A binder for this site has to solve two chemical problems at once: covering greasy side chains on the target's helices and strands, and accommodating the lysines and glutamates among them, which are costly to bury without a partner. The target is a RelE/ParE family toxin of a type II toxin-antitoxin system from Chitinophagaceae, and the binder is an antibody Fv.

Target sequence: MALEVILKKRFLNKLTKTLAYLEKEWTHEVAVGFLQKIERRLDQLSKQPYLGAPSSKVKNIRAILITKHNKMYYKVMGKYIFILNMYDTRINPSKNPY

Starting design: VH: QVQLQESGAEVMKPGASVKISCKATGYSITGPAMEWVKQRPGHGLEWIGEIDPDDGDIYYNEKFKGKATFTADTSSNTAYMQLSSLTSEDSAVYYCARNTLSGAYWGQGTTLTVSS VL: DIELTQSPATLSVTPGDSVSLSCRASQSIGMNLHWYQQKSHESPRLLIKYAFQLISGIPSRFSGSGSGTDFTLSINSVETEDFGMYFCQQRQSDVITFGGGTKLEIK

This is the structural model for those sequences.
Amino acid sequence: MALEVILKKRFLNKLTKTLAYLEKEWTHEVAVGFLQKIERRLDQLSKQPYLGAPSSKVKNIRAILITKHNKMYYKVMGKYIFILNMYDTRINPSKNPY
Amino acid sequence: QVQLQESGAEVMKPGASVKISCKATGYSITGPAMEWVKQRPGHGLEWIGEIDPDDGDIYYNEKFKGKATFTADTSSNTAYMQLSSLTSEDSAVYYCARNTLSGAYWGQGTTLTVSS
Amino acid sequence: DIELTQSPATLSVTPGDSVSLSCRASQSIGMNLHWYQQKSHESPRLLIKYAFQLISGIPSRFSGSGSGTDFTLSINSVETEDFGMYFCQQRQSDVITFGGGTKLEIK
Repeated sequence: MALEVILKKRFLNKLTKTLAYLEKEWTHEVAVGFLQKIERRLDQLSKQPYLGAPSSKVKNIRAILITKHNKMYYKVMGKYIFILNMYDTRINPSKNPY
Repeated sequence: QVQLQESGAEVMKPGASVKISCKATGYSITGPAMEWVKQRPGHGLEWIGEIDPDDGDIYYNEKFKGKATFTADTSSNTAYMQLSSLTSEDSAVYYCARNTLSGAYWGQGTTLTVSS
Repeated sequence: DIELTQSPATLSVTPGDSVSLSCRASQSIGMNLHWYQQKSHESPRLLIKYAFQLISGIPSRFSGSGSGTDFTLSINSVETEDFGMYFCQQRQSDVITFGGGTKLEIK
């Protein structure tokens, strides 16, 4: 049975900034493609909530790749999946709290 | 299966206060943020703000600071908006709504009429 | 605040016509533009998110396009159930705003 996906504000803010960056520095089509990858990952997680790898830094938090350059961090809570944040895989590890 | 049930229509006098409730069923209000929207004929839809009961964050549109106050009661799965110092400009339909990116669920609307 | 200007204010059509509704933002909002339908005596219903993503359950005759400041909602072959108000909404800024709406009415 699929779990309900809840998007937290930090994730939404990061998504907004990422889409704006892609639109400005690349193309509209690139930004569209990224959003479609997000939607595909959310659908996957709703059906397979434990697909992502556990975080080494924080208990009960998991990560899944959106692209080779972006990870999405989430937790499973009952019948819900909370999408907490998104980080570029190339950032300094010390700046990634997960 | 997700439903947002608002309290019934209100008729109030200028200067009074009113508290509109929004009861959620089919999900916990501690999950997604709850938004509030005002609709008047000729003024369209105005976003009042939002409350995230999970972390306690509240954001108000500057136009409604001092007018609207958001609270939530997680034990009854109900969000509230209080409107104070009512004037005829507050006569409107008020909606509660759940975050549109994760799904768009709106209450049925609460009609508020402020008249002397 | 980011102002959204919708045009036309009213669009009178016959079922079967194809139509386009415009929404223009006062500054770039990328693709963070969403479309709602509101029928008489009903609450708003989300049709399209992020300018072009059709919400599950919404008929494929609806589509959205645009980015930056100019956005369009298109309805191919309007059906009688489509008459009502249409609003655009931006979520780019901290203060969410809506357009003034376009009324789609029967000719």

Every structure and outcome here is a computational prediction, judged at the interface, and none is measured. Binder residues carry H: for the heavy chain or L: for the light, and target residues have no prefix. Numbering is sequential along each chain and follows no antibody scheme. Each step is compared with the working design, the best so far.

## Step 1: Two methionines

What happens when H:M34I + L:M31I replaces two flexible side chains with branched ones? Predicted binding stays about the same, so neither is kept. Heavy position 34 has no steady target contact either way. In CDR-L1, L:Met31 lies against Leu19, Ala31 and Val32, whereas isoleucine meets Leu19 and Glu23. Nearby, L:Phe52 picks up His28, so the packing seems to be redistributed without net gain.

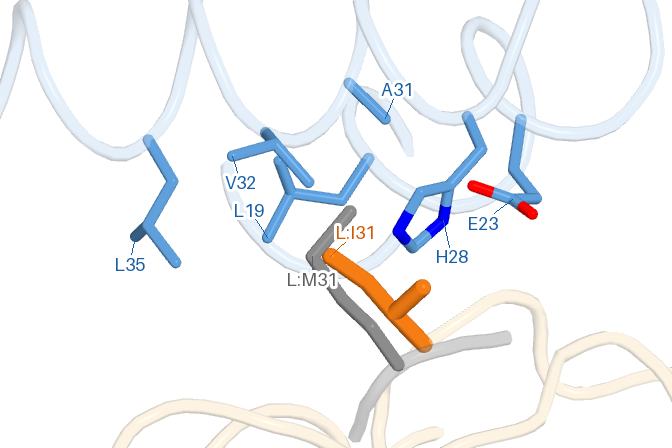
L:M31I near Leu19, Glu23, Ala31 and Val32, with the old side chain gray, the new one orange and target residues blue. Here and below, any dashes link polar atoms that lie close in one sampled model; the text goes by what most predictions agree on, which may be fewer bonds.

## Step 2: Light position 96

How does L:I96Y in CDR-L3 fare? It is predicted to boost binding and enters the working design. The isoleucine makes no lasting contact, while the longer tyrosine hydrogen-bonds to Lys9, plausibly helping to satisfy that charged amine. Elsewhere, H:Asp54 gains a salt bridge to Lys75 and L:Gln92 settles on Thr16, though H:Leu101 leaves Leu7.

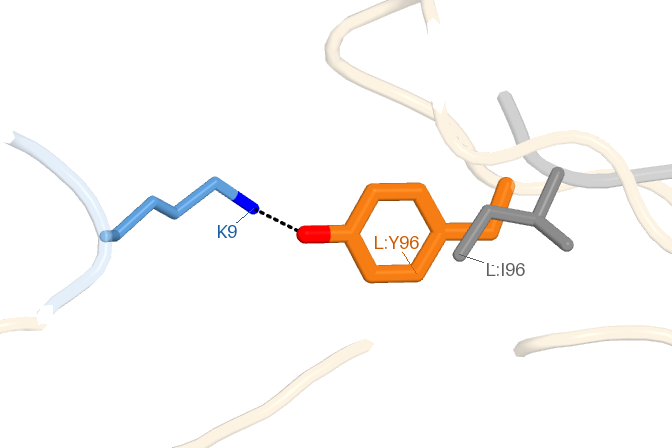
L:I96Y beside Lys9.

## Step 3: Heavy position 55

What comes of H:D55Y in CDR-H2? The mutation is predicted to diminish binding and is dropped. H:Asp55 forms a salt bridge with Lys8, whereas the neutral ring only grazes Lys8 and Lys75. Losing a negative charge beside these lysines is the likely cost, although the backbone hydrogen bond from H:Ser28 to Tyr80 also disappears.

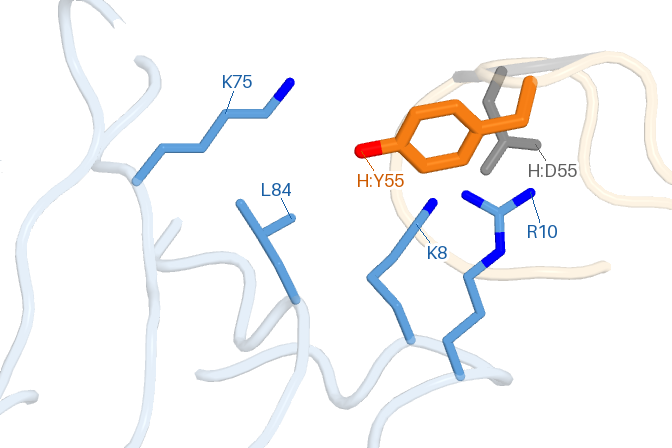
H:D55Y with Lys8, Arg10, Lys75 and Leu84.

## Step 4: Light positions 30 and 92

What does L:G30S + L:Q92F do along the target's helix? Together they are predicted to boost binding, and both are carried forward. In CDR-L1, glycine hardly reaches Glu23, while serine hydrogen-bonds to it and rests on Ala20. In CDR-L3, phenylalanine keeps glutamine's contact with Thr16 and extends it to Ala20. A hydroxyl suits the carboxylate and a ring suits the methyl groups, but the credit cannot be divided between them.

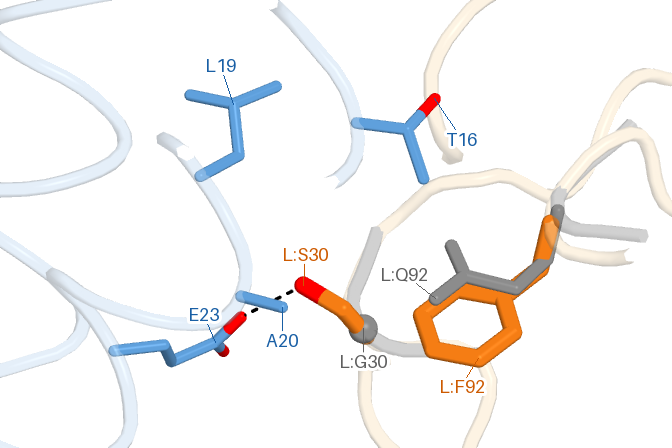
L:G30S + L:Q92F with Thr16, Leu19, Ala20 and Glu23.

## Step 5: Heavy position 26

Does H:G26I in CDR-H1 change anything? Predicted binding holds level, and glycine stays. Its backbone hydrogen-bonds to Tyr80, whereas isoleucine finds no steady partner. H:Leu101 gains contacts with Val5 and Leu42, but salt bridges to Arg10 and Glu4 are lost, so these distant shifts may cancel.

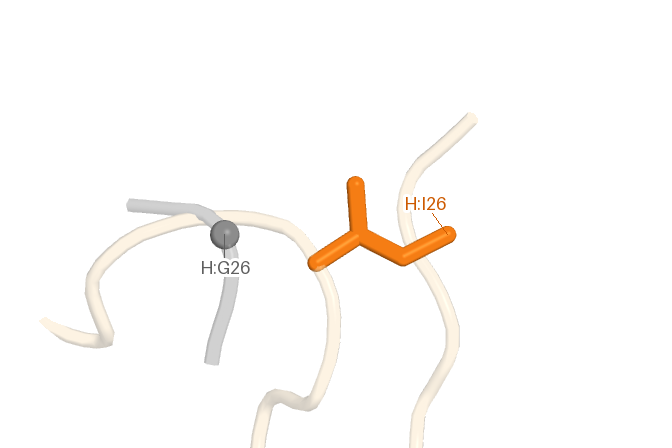
H:G26I, with no target residue close enough to be drawn.

## Step 6: Heavy position 57

How does the CDR-H2 loop respond to H:D57Y? Binding is predicted to be much the same, so the mutation is set aside. Aspartate's salt bridge with Arg10 gives way to tyrosine packing on Lys9, while H:Glu50 and H:Tyr59 stop packing on that lysine. The ring appears to take over a job its neighbors already do.

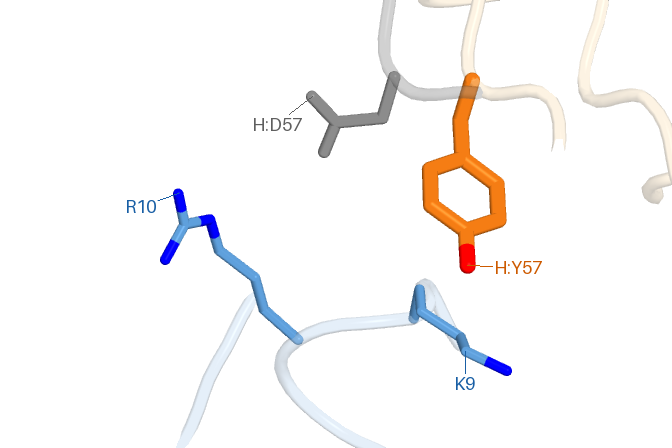
H:D57Y with Lys9 and Arg10.

## Step 7: Heavy position 32

What follows from H:P32Y in CDR-H1? Tyrosine is predicted to diminish binding and is not kept. Both side chains lie against Ile6 and Phe82, so the extra bulk reaches nothing new. The salt bridge from H:Asp57 to Arg10 goes, but it also goes in steps 5 and 6 without a net penalty. The contacts leave this result largely unexplained.

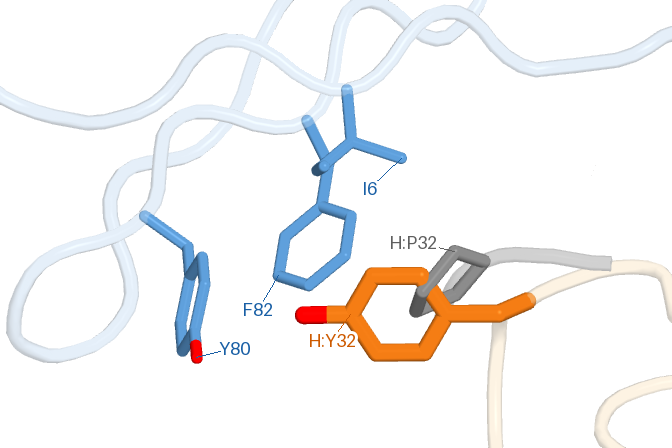
H:P32Y with Ile6, Tyr80 and Phe82.

## Step 8: Heavy position 99

What is the effect of H:N99L in CDR-H3? It leaves predicted binding essentially unchanged, and asparagine remains. Asparagine only brushes Leu12, and leucine has no steady contact, so its greasy surface finds nothing on the target to cover. H:Leu101 gains packing on Val5 and Leu42 without an evident benefit.

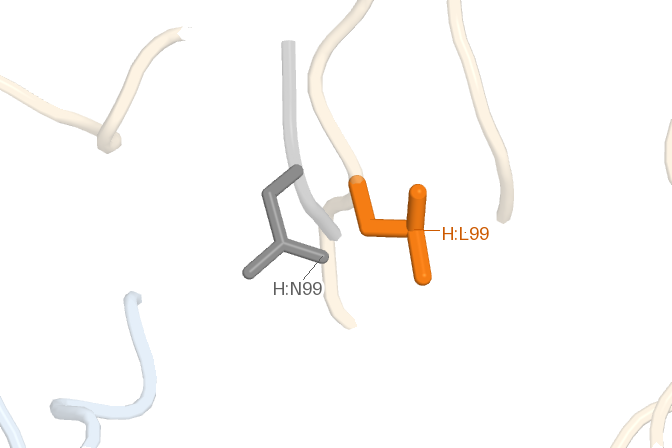
H:N99L, with the old binder laid onto the new pose and no target residue close enough to be drawn.

## Step 9: Threonine at heavy position 32

How does H:P32T compare with proline? It is predicted to diminish binding, so proline stays. Threonine still meets Ile6 but loses Phe82. That loss cannot be a general explanation for this position, since tyrosine keeps both contacts and also falls short. Threonine's branched, polar side chain may simply fit poorly here.

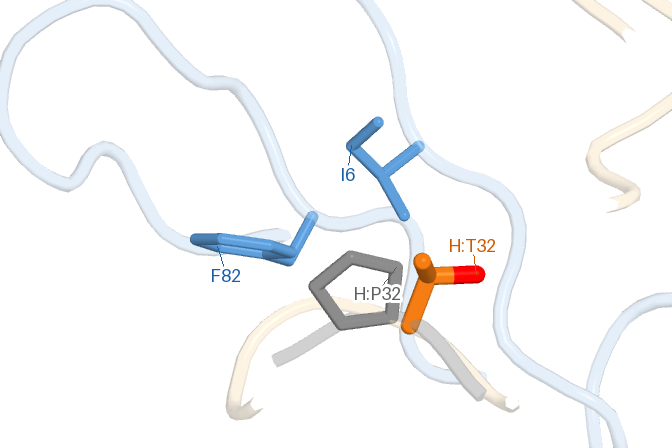
H:P32T with Ile6 and Phe82.

## Step 10: Position 50 in both chains

Where does H:E50D + L:Y50D lead? Predicted binding barely moves, and neither mutation is adopted. The shorter heavy-chain acid keeps its salt bridge to Lys9 but no longer packs against it, and L:Tyr96 loses its hydrogen bond there. In CDR-L2, tyrosine covers Leu19 and Leu35, while aspartate retains only Leu35 and brings a like charge near Glu39. H:Leu101 gains Val5, but the contacts do not make clear why so much is tolerated.

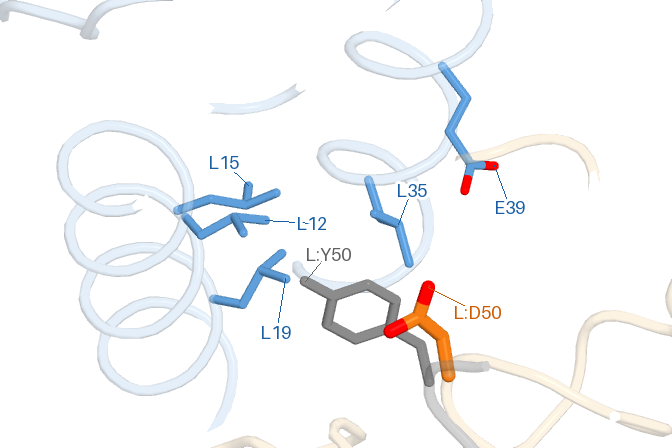
L:Y50D with Leu12, Leu15, Leu19, Leu35 and Glu39.

## Step 11: Heavy position 31

What does H:G31L bring to CDR-H1? No real change in binding is predicted, and glycine is retained. Leucine lies against the rings of Tyr80 and Phe82, but glycine's backbone hydrogen bond to Lys8 is lost. This looks like an even exchange of a polar contact for a hydrophobic one.

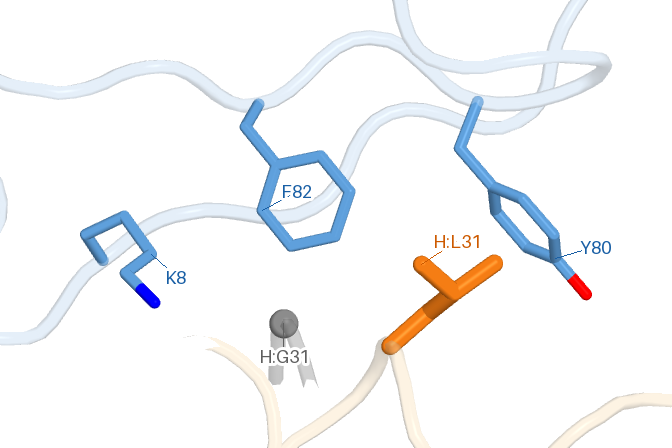
H:G31L with Lys8, Tyr80 and Phe82.

## Step 12: Heavy 99 and light 92

What happens when H:N99D + L:F92R adds a charge to each CDR3 loop? The pair is predicted to diminish binding sharply and is discarded. Aspartate loses asparagine's faint touch on Leu12, and arginine only skims Thr16 and Ala20, which phenylalanine covers. New packing on Leu7 and Leu15 elsewhere does not make up for it. Lost ring contact and charges without target partners are plausible causes, though neither mutation is tested alone.

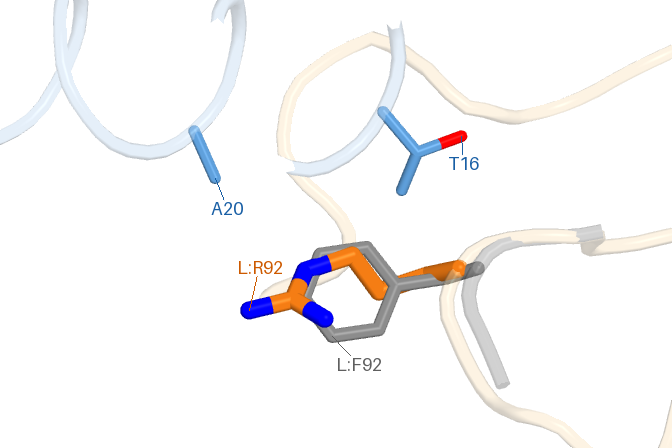
L:F92R with Thr16 and Ala20.

## Step 13: Tyrosine at light position 92

Does the hydroxyl added by L:F92Y matter? Predicted binding is about equal, so phenylalanine stays. Tyrosine keeps Thr16 but lets go of Ala20, and the salt bridge from H:Asp57 to Arg10 lapses. A six-membered ring on Thr16 seems sufficient, with the Ala20 contact dispensable.

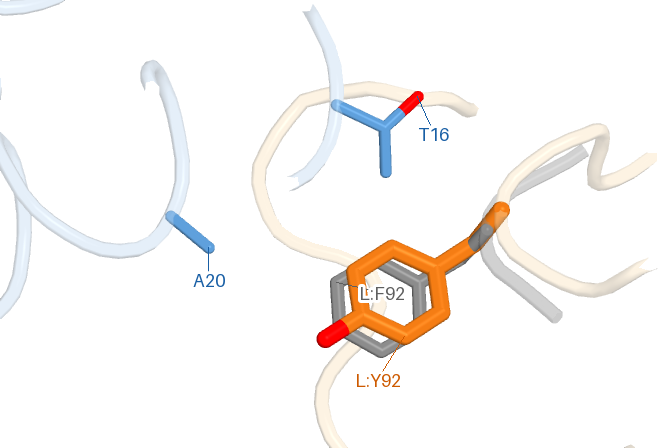
L:F92Y with Thr16 and Ala20.

## Step 14: Heavy position 54

What does one extra methylene do in H:D54E? This CDR-H2 mutation is predicted to boost binding and joins the working design. Glutamate preserves aspartate's salt bridges to Lys8 and Lys75 and also lies against Phe82. The longer chain probably helps by adding packing while keeping the charge paired, even though H:Glu50 stops packing on Lys9.

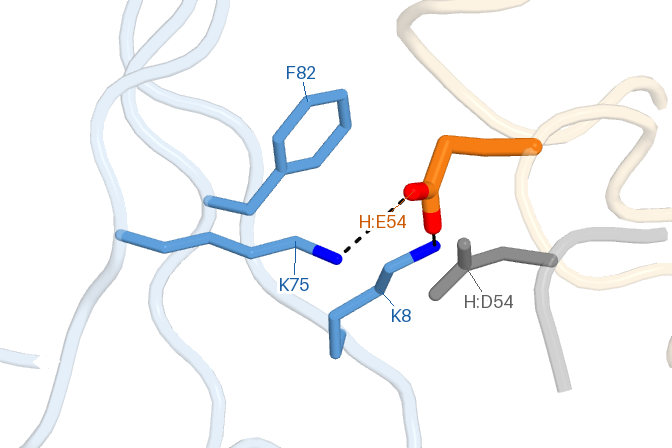
H:D54E with Lys8, Lys75 and Phe82.

## Step 15: Glycine at heavy position 32

What if H:P32G removes the side chain altogether? Glycine is predicted to boost binding and is carried forward. In the current working design proline packs only on Ile6, and glycine scarcely touches it, while L:Phe92 regains contact with Ala20. Direct contacts do not explain the gain. Since tyrosine and threonine both fare worse than proline, albeit before H:D54E, the loop may benefit from glycine's small size or backbone freedom.

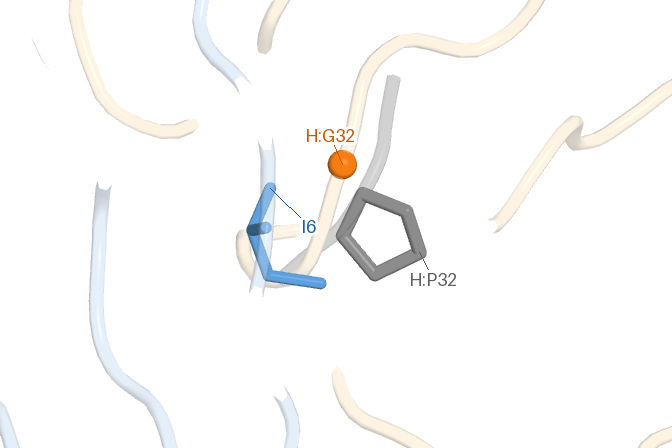
H:P32G beside Ile6.

## Step 16: Heavy 100 and light 92

How does H:T100K + L:F92H turn out? The combination is predicted to diminish binding, and the working design stands. In CDR-H3, lysine packs against Glu4 and forms a salt bridge with it, where threonine barely reaches. However, neighboring H:Leu101 loses Val5 and Leu42, and histidine keeps Thr16 but not Ala20. Tyrosine loses Ala20 without penalty, so histidine's polarity or the disturbed CDR-H3 packing is a likelier cause, and the two cannot be separated.

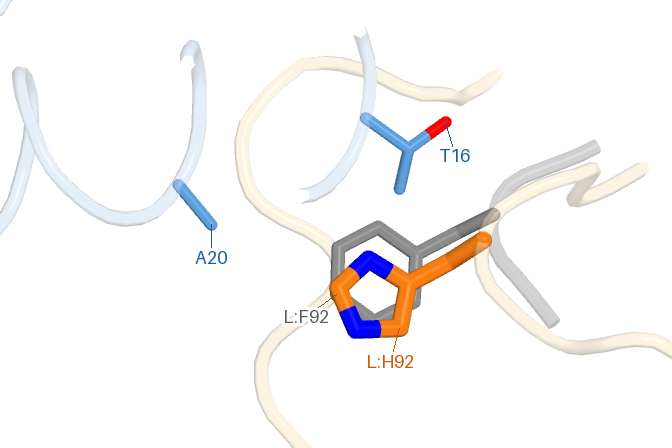
L:F92H with Thr16 and Ala20.

## What this target wants

The best design overall comes from step 15 and carries H:P32G + H:D54E + L:G30S + L:Q92F + L:I96Y. It is predicted to bind far better than the start, with a confidently modelled interface.

Final design: VH: QVQLQESGAEVMKPGASVKISCKATGYSITGGAMEWVKQRPGHGLEWIGEIDPEDGDIYYNEKFKGKATFTADTSSNTAYMQLSSLTSEDSAVYYCARNTLSGAYWGQGTTLTVSS VL: DIELTQSPATLSVTPGDSVSLSCRASQSISMNLHWYQQKSHESPRLLIKYAFQLISGIPSRFSGSGSGTDFTLSINSVETEDFGMYFCQQRFSDVYTFGGGTKLEIK

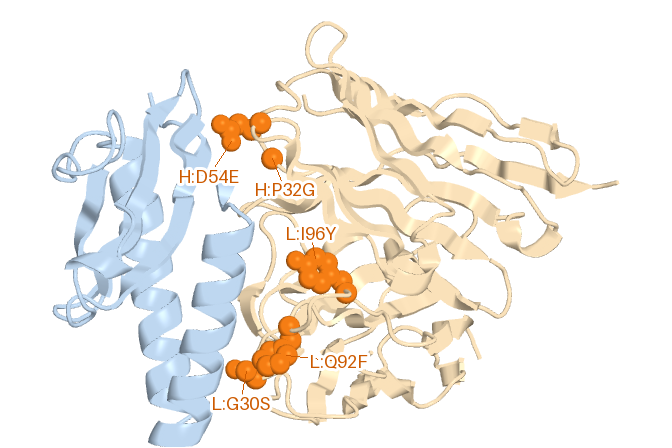
The whole final complex, with the target pale blue, the binder pale orange and side chains that differ from the start as orange spheres.

Around the target's lysines, the predictions favor acids and hydrogen-bond partners. H:Asp52, H:Glu54 and H:Asp55 pair with Lys8, and the glutamate also reaches Lys75 and Phe82. Lys9 is held by H:Glu50, the ring of H:Tyr59 and the hydroxyl of L:Tyr96. Nearby, H:Arg98 pairs with Glu4, H:Ser28 meets Tyr80 and H:Leu101 covers Val5, Leu7 and Leu42. Glycine is the preferred residue among those tried at heavy position 32.

Along the helices, the predictions favor hydrophobic cover edged with neutral polar groups. Phenylalanine or tyrosine at light position 92 lies on Thr16, while L:Met31, L:Tyr50 and L:Phe52 cover the patch around Leu19, Val32 and Leu35. L:Ser30 and the framework residue L:Ser67 hydrogen-bond to Glu23, L:Asn32 to Thr16 and L:Gln53 to Glu39.

The predictions argue against trading the acid at heavy position 55 for a ring, and against tyrosine or threonine at heavy position 32. Arginine or histidine at light position 92 is also suspect, though each is seen only alongside another mutation. Added hydrophobic bulk brings no predicted gain where it misses the target or merely replaces an existing contact.